# Mutating a nanobody against the Cu/Ag efflux protein CusF

The target is CusF from the Telluria group: MKTSIASAVLISIGLMLGSTASAQRHDEGGSTHGLSRTTGKGTITQIDLPAKKVTLDHEPIGKYKMEAGSHGFPIRSASTAAKVAVGDKVDFTIESRGNTMVITRLHKQK

The starting nanobody (VHH), numbered sequentially like the target: QVQLQESGGGLVQPGGSLRLSCAASGRTFSIDEVSWFRQAPGKEREFVATAVFSADKTFYADSVQGRFTVSRDNAKNTVYLQMNSLKPEDTAVYYCAIDDPSGFGPSDYYWGQGTQVTVSS

Predicted complex (target, then binder):
């Protein structure tokens, strides 16, 4: 069913909203103009390119006080996920500015 | 500003083939990433394919896997959707979409105006 993919994306969006940090007033992670950046590790469990989202079963992400678990994250574009697949263990980079959080890099672990 | 125009649609019998084109005009950039969607009357727009040419990767919806192929002509800044073994279920307006490169967060799409494909016996 084609709509099943869209439904999964919507569920991931809801979880991501709950995980998105509020706009940071001050961020020292190499930020310029309110940008912040951090890294994490996890396993890809879903890729939804039409919605520009991935779901990761990830280790804790301390900068965002995010516990280990399964969360959906937006990706910047389809090219962000072009070299990875479901089941891959990855290192990932999250960038945030204001209320926007996005994965900008996904690298398959060796 | 970018304008996208699909072409190549038409009426075809089941089992036939069509090749759709998606041409970008205006002040454009090379198309590295393109998505194709389709929408049948009374249905939600559905994903067909996404290609990332720099990574030599194309992702297809299950319903079209093995029948549709995305390609591009760099010299013409044009993307193609080759549609083989067409079925009545493939009847829809087909849209190409490319990422808006100007944003910070998840990219919005620039959409074409669509081209009608009708597969009827």
């Amino acid at each position: 069913m084609k709509t099943s993919i869209a439904s999964a994306v919507l569920i991931s969006i809801g979880l991501m909203l709950g995980s998105t940090a509020s706009a940071q007033r001050h961020d020292e992670g190499g930020s310029t103009h309110g940008l912040s950046r951090t890294t994490g590790k996890g396993t890809i469990t879903q890729i939804d390119l039409p919605a520009k989202k991935v779901t990761l079963d990830h280790e804790p992400i301390g900068k965002y006080k995010m516990e280990a678990g399964s969360h959906g994250f937006p990706i910047r574009s389809a090219s962000t996920a072009a070299k990875v697949a479901v089941g891959d263990k990855v290192d990932f980079t999250i960038e945030s500015r204001g209320n926007t959080m996005v994965i900008t890099r996904l690298h398959k672990q060796k | 500003q970018v304008q996208l125009q699909e072409s190549g649609g038409g009426l075809v019998q089941p089992g036939g083939s069509l090749r759709l084109s998606c041409a970008a005009s205006g002040r454009t950039f090379s198309i590295d990433e393109v998505s194709w969607f389709r929408q049948a009357p009374g249905k939600e727009r559905e994903f067909v394919a996404t290609a990332v040419f720099s990574a030599d990767k194309t992702f297809y919806a299950d319903s079209v896997q093995g029948r549709f192929t995305v390609s591009r002509d760099n010299a013409k800044n044009t993307v193609y959707l080759q549609m083989n073994s067409l079925k009545p279920e493939d009847t829809a307006v087909y849209y190409c979409a490319i990422d808006d490169p100007s944003g910070f967060g998840p990219s919005d799409y620039y959409w074409g105006q669509g081209t009608q494909v009708t597969v009827s016996s």

All structures and binding effects described here are computational predictions, and none has been measured.

## Step 1: E33Y and P106N

Against the starting design, E33Y with P106N is predicted to make a poorer binder. Binder E33, in CDR1, lies against target S77 and A78 and hydrogen-bonds to the backbone of A78 and S79. Binder P106, in CDR3, rests on target P74 and V102. The variant cannot be placed reliably, so its contacts are unknown. Losing a carboxylate suited to backbone amides could matter, as could losing a rigid proline. Neither mutation is kept.

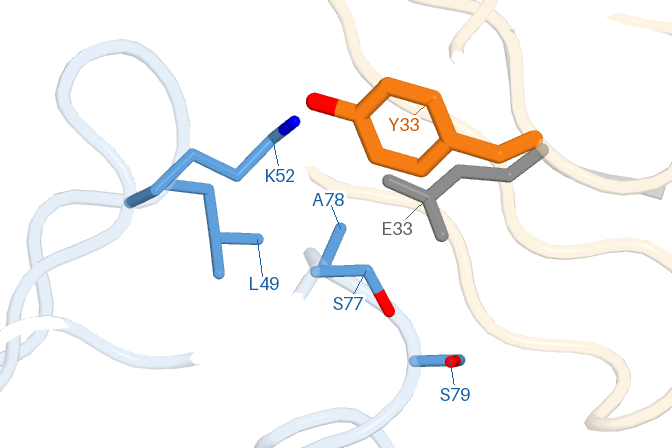
E33Y is overlaid on the earlier pose near target K52, S77, A78 and S79, with the old side chain gray, the new one orange and target residues blue. These views use one predicted model apiece and draw its polar contacts as dashes; a bond that most other predictions lack is treated as absent in the text.

## Step 2: F59Y and G105Y

Next to the starting design, the F59Y and G105Y variant is predicted to bind far better. In CDR2, Y59 keeps the contact with target L49 and adds P50. In CDR3, G105 only grazed target R76, T100 and V102, whereas Y105 lies against T100 and makes a backbone hydrogen bond to R76.

The binder also repositions. Its E33 forms a salt bridge with target K52, and its D99 switches from K52 to R76, while binder A55 and F104 lose target K83 and L35, respectively. A ring filling the space beside glycine is a plausible benefit, but neither mutation is tested alone. Both enter the running best.

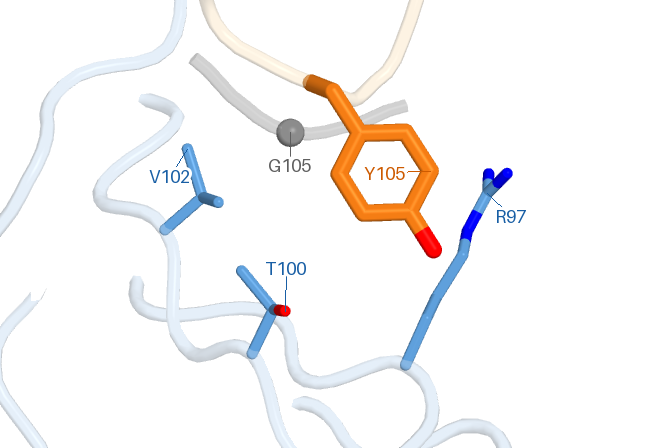
G105Y is shown with target R97, T100 and V102.

## Step 3: K57L and Y59F

Compared with the running best, K57L with Y59F comes out ahead in predicted binding. Binder K57 touched target A82 and hydrogen-bonded to its backbone. In a shifted pose, L57 gives up that bond but contacts both A82 and L49. The restored binder F59 holds target L49 and P50 and adds A78. These target side chains are all nonpolar, which probably suits leucine and phenylalanine better than an amine and a hydroxyl. Both mutations are carried forward, along with Y105.

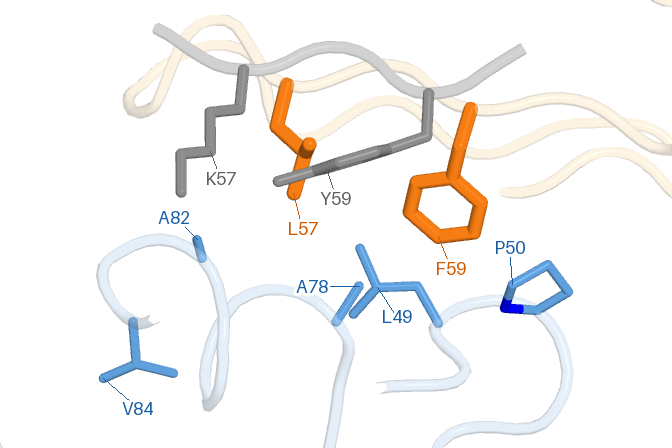
Y59F and K57L are shown with target L49, P50, A78, A82 and V84.

## Step 4: D100T and P106N

The computed verdict on D100T with P106N is a large loss of binding. In the running best, binder D100 makes a backbone hydrogen bond to target R76, and binder P106 sits against target K52, bonding to it through its own backbone. No dependable pose emerges for the variant. Backbone bonds could in principle survive either mutation, so a change in CDR3 shape is one possible cause. The pair is discarded.

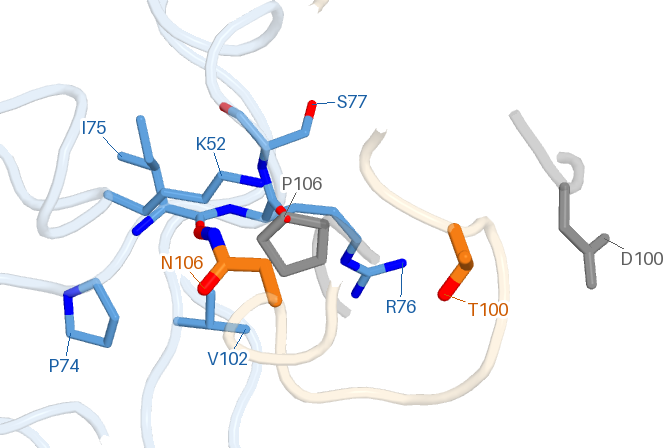
P106N and D100T are shown with target K52, P74, I75, R76, S77 and V102.

## Step 5: D100W and Y105W

D100W with Y105W is flagged for a large predicted drop in affinity. Binder D100 and Y105 both bond to target R76 through their backbones, and Y105 also covers target T100. The variant's placement is too uncertain to read contacts from. Two indoles may crowd the loop, and a negative charge near the arginine is removed. The running best is unchanged.

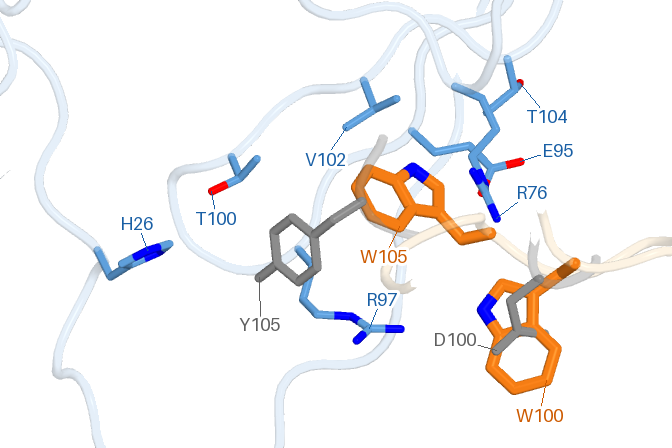
Y105W and D100W are overlaid on the earlier pose near target R76, E95, R97, T100 and V102.

## Step 6: T50L

Where T50L is made, the binder's predicted affinity is roughly preserved. Binder T50, in CDR2, only brushes target A78, while leucine reaches both A78 and L49. As the pose adjusts, binder Y109 gains target K52, but binder F59 loses A78. The added nonpolar contact seems to replace an existing one, and T50 is retained.

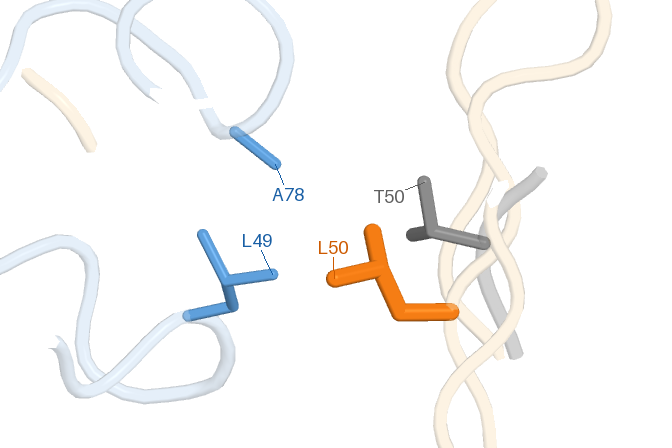
T50L is shown with target L49 and A78.

## Step 7: F59A and G103L

Against the running best, F59A with G103L is predicted to leave a poorer binder. The ring of binder F59 spans target L49, P50 and A78, but alanine scarcely reaches L49. Binder L103 keeps the backbone hydrogen bond that glycine made to target R76. The shifted pose adds contacts from binder D99 and Y109 to target K52, and from binder P106 to target V102. Uncovering the nonpolar patch is the likeliest cost, though L103 may contribute. Both mutations are dropped.

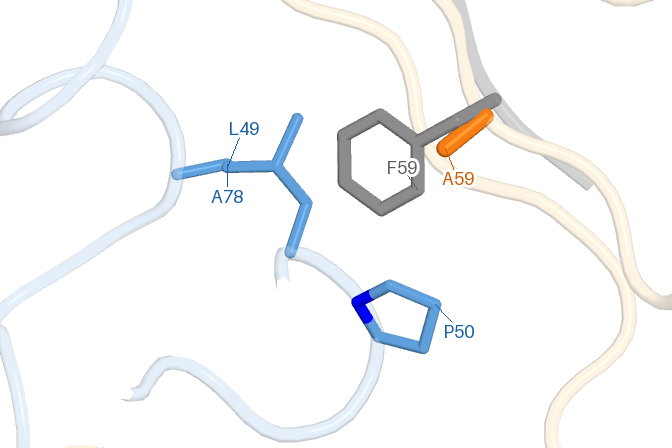
F59A is shown with target L49, P50 and A78.

## Step 8: P106W

Next to the running best, the P106W variant is predicted to bind far worse. Binder P106 nestles against target K52 and accepts a backbone hydrogen bond from it. With tryptophan, no convincing arrangement of the complex is found. This single mutation shows the position to be sensitive. Since both asparagine variants also fared badly, the compact, constrained ring of proline probably helps to shape CDR3. Proline stays.

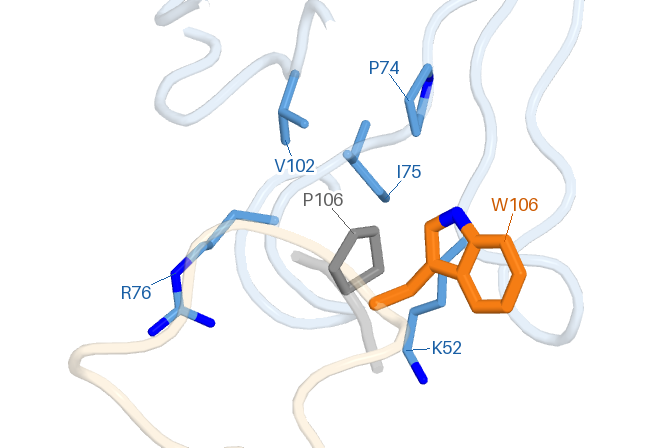
P106W is shown with target K52, P74, I75, R76 and V102.

## Step 9: L57F and F59W

In the computed comparison, L57F with F59W falls far behind the running best. Binder F57 contacts target L49 and A82, as leucine did, and binder W59 keeps target L49 and P50 but loses A78. So small a difference in contacts does not explain so large a loss. The pose moves, perhaps because two enlarged neighbours fit the patch awkwardly. Neither is adopted.

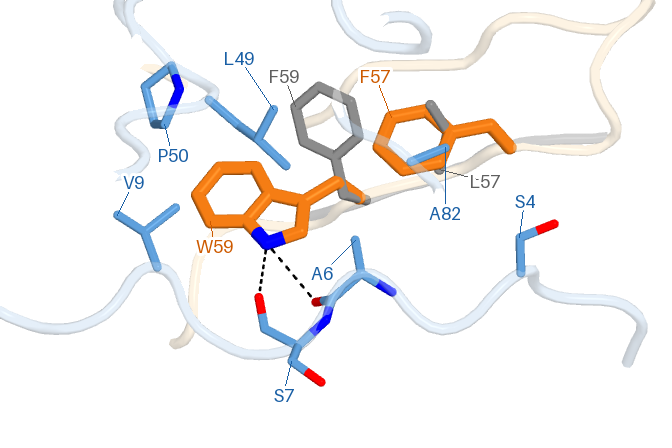
F59W and L57F are shown near target L49, P50 and A82, with the old binder laid onto the new pose.

## Step 10: E33L and G103S

The binding prediction for E33L with G103S is a large loss. Binder E33 contacts target A78 and hydrogen-bonds to S79 and to the backbone of both residues, while binder G103 bonds through its backbone to target R76. The variant has no trustworthy pose. A leucine side chain cannot make the glutamate's hydrogen bonds, which may account for the result, although serine could also disturb CDR3. Both mutations are set aside.

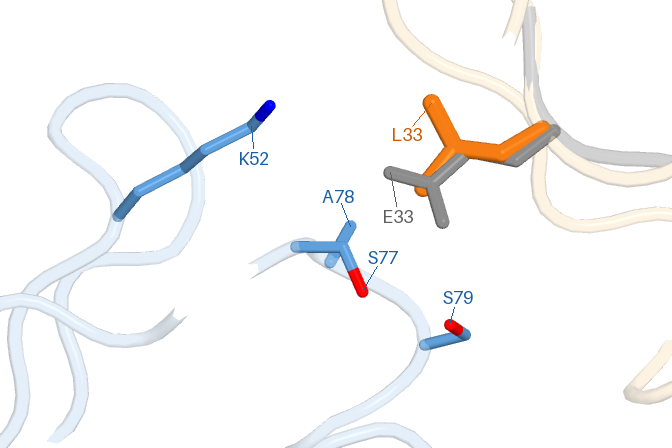
E33L is overlaid on the earlier pose near target K52, S77, A78 and S79.

## Step 11: A55L

A55L is flagged as making little difference to predicted affinity. Binder A55, in CDR2, has only a glancing contact with target A82, whereas leucine settles against S79. In the altered pose, binder P106 gains target P74, but binder V52 loses target A78 and S79, and binder L57 loses A82. Gains and losses appear to cancel, and A55 remains.

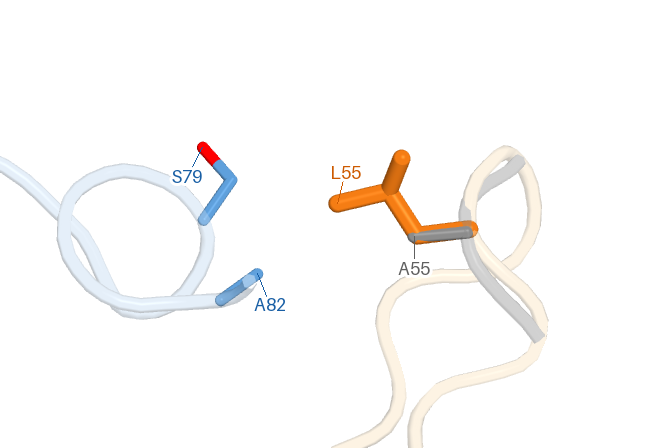
A55L is shown near target S79 and A82, with the old binder laid onto the new pose.

## Step 12: G103D and F104Y

Where G103D and F104Y are made, predicted affinity falls sharply. Binder G103 supplies a backbone bond to target R76, and binder F104 lies across target E95, S96, R97, T100 and V102. The variant's position on the target is unresolved. A hydroxyl may be hard to accommodate on this well-surrounded ring, or aspartate may disfavor the loop conformation that glycine allows. The running best stands.

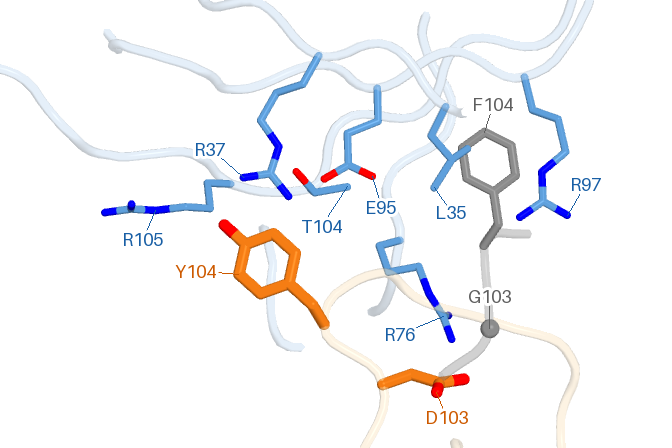
F104Y and G103D are overlaid on the earlier pose near target L35, R76, E95 and R97.

## Step 13: G103R and Y105I

Against the running best, G103R with Y105I is predicted to make a weaker binder. Binder R103 preserves the backbone bond to target R76, but binder I105 only skims R76 and T100, losing the tyrosine's hydrogen bond and packing.

The pose shifts, and binder L57 gains target A78 and S79 while binder P106 gains target V102. However, binder E33 and V52 lose their packing on A78, and E33 loses its bond to the S79 backbone. The cost may therefore extend beyond CDR3. Neither mutation is kept.

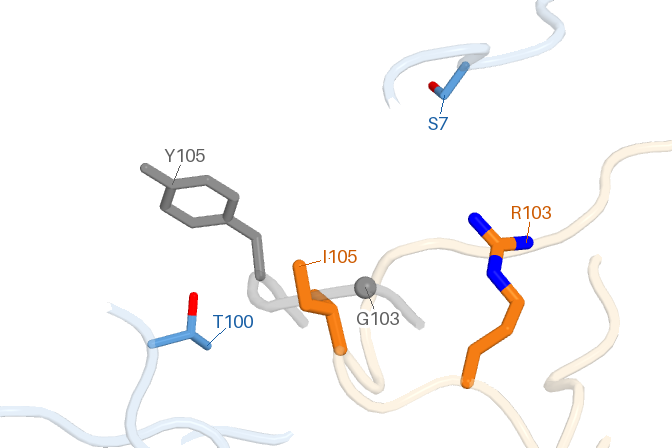
Y105I and G103R are shown with target S7 and T100, with the old binder laid onto the new pose.

## Step 14: A55V and Y105W

Next to the running best, the A55V and Y105W variant is predicted to bind worse. Binder V55, like alanine, hardly meets target A82, and binder W105 retains the tyrosine's contacts with target R76 and T100, so the local contacts offer no explanation. The change in pose may be responsible: binder L57 gains target A78, but binder V52 leaves A78 and S79, and binder E33 loses its bond to the S79 backbone. The pair is rejected.

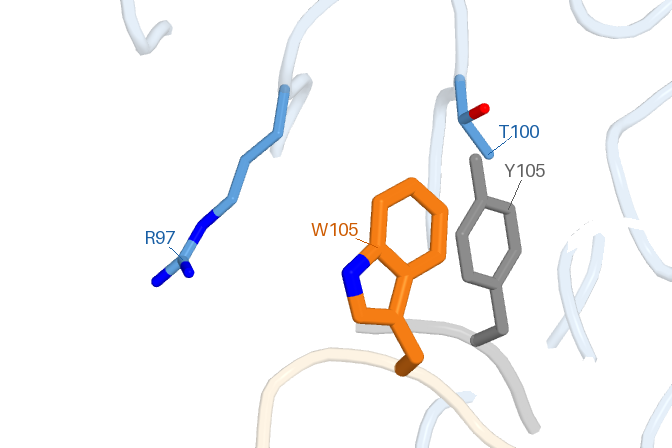
Y105W is shown near target R97 and T100, with the old binder laid onto the new pose.

## Step 15: D99P

Compared with the running best, D99P improves predicted binding. Binder D99, near the start of CDR3, forms a salt bridge with target R76. Proline gives this up and, in a shifted pose, rests against target S77. The gain belongs to this mutation alone. An exposed salt bridge may be worth little once its charges shed water, while proline may hold the loop in a useful shape. D99P joins the running best.

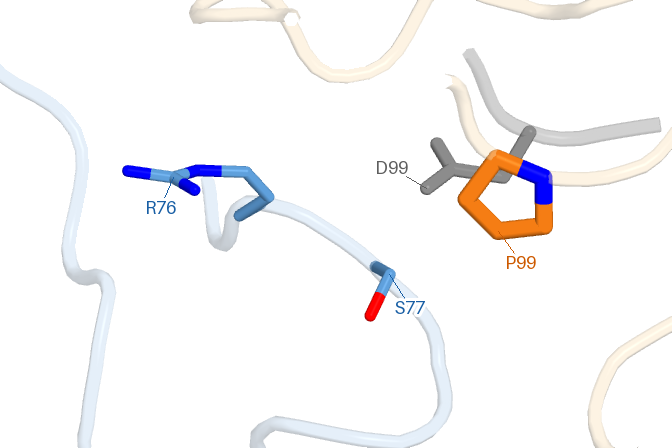
D99P is shown with target R76 and S77.

## Step 16: F104L and Y105R

The computed verdict on F104L with Y105R is a loss of binding. Binder F104 now contacts target L35, E95, S96, R97, T100 and V102, of which leucine keeps only L35, E95 and R97. Binder R105 merely grazes target R76 and the T100 that tyrosine covered. The pose moves, giving binder P101 a backbone bond to R76 and binder P106 a contact with target P74, but these apparently cannot replace two aromatic rings. Both mutations are discarded.

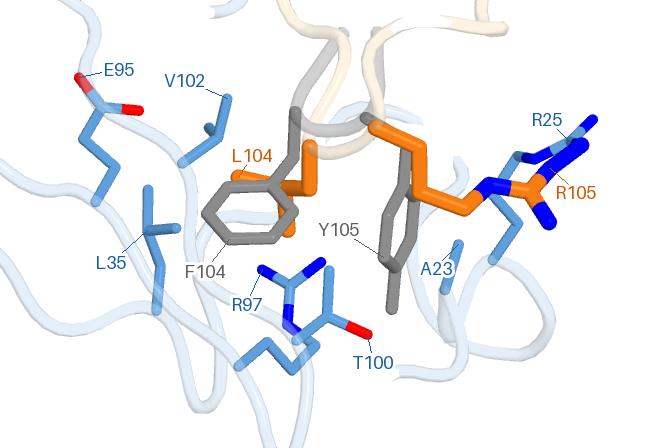
F104L and Y105R are shown near target L35, E95, R97, T100 and V102, with the old binder laid onto the new pose.

## The resulting design

The best design comes from step 15 and differs from the start by K57L, D99P and G105Y. It is predicted to bind far better than the starting nanobody, with moderate confidence in the modelled interface.

Its sequence is: QVQLQESGGGLVQPGGSLRLSCAASGRTFSIDEVSWFRQAPGKEREFVATAVFSADLTFYADSVQGRFTVSRDNAKNTVYLQMNSLKPEDTAVYYCAIPDPSGFYPSDYYWGQGTQVTVSS

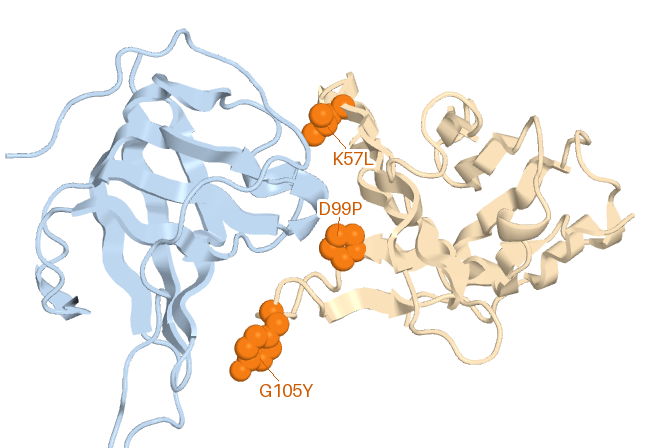
The whole complex shows the target in pale blue and the binder in pale orange, with side chains that differ from the start as orange spheres.

## What CusF asks of a binder

The predictions favor moderately sized nonpolar side chains over target L49, P50, A78 and A82. Binder L57 and F59 provide them, supported by V52 and framework F47. Variants that shrink binder position 59 to alanine, or enlarge 57 and 59 together, fare worse, and leucine at 50 or 55 brings no clear benefit.

Along target S77 to S79, they favor a hydrogen-bond acceptor, binder E33, with proline at binder position 99 in preference to a salt-bridging aspartate. On the target strands from E95 to V102, they favor aromatic rings: binder F104 carries the broadest contact, and Y105 covers target T100. Target K52 is held by binder P106 and a hydrogen bond from binder Y109.

The clearest single mutation to avoid is P106W. Replacing binder E33, D100, G103, F104 or Y105 also accompanies predicted losses, though always alongside a second mutation, so the evidence for each is weaker. Overall, the predictions favor preserving the shape of CDR3 and adding bulk only where it leaves neighbouring contacts in place.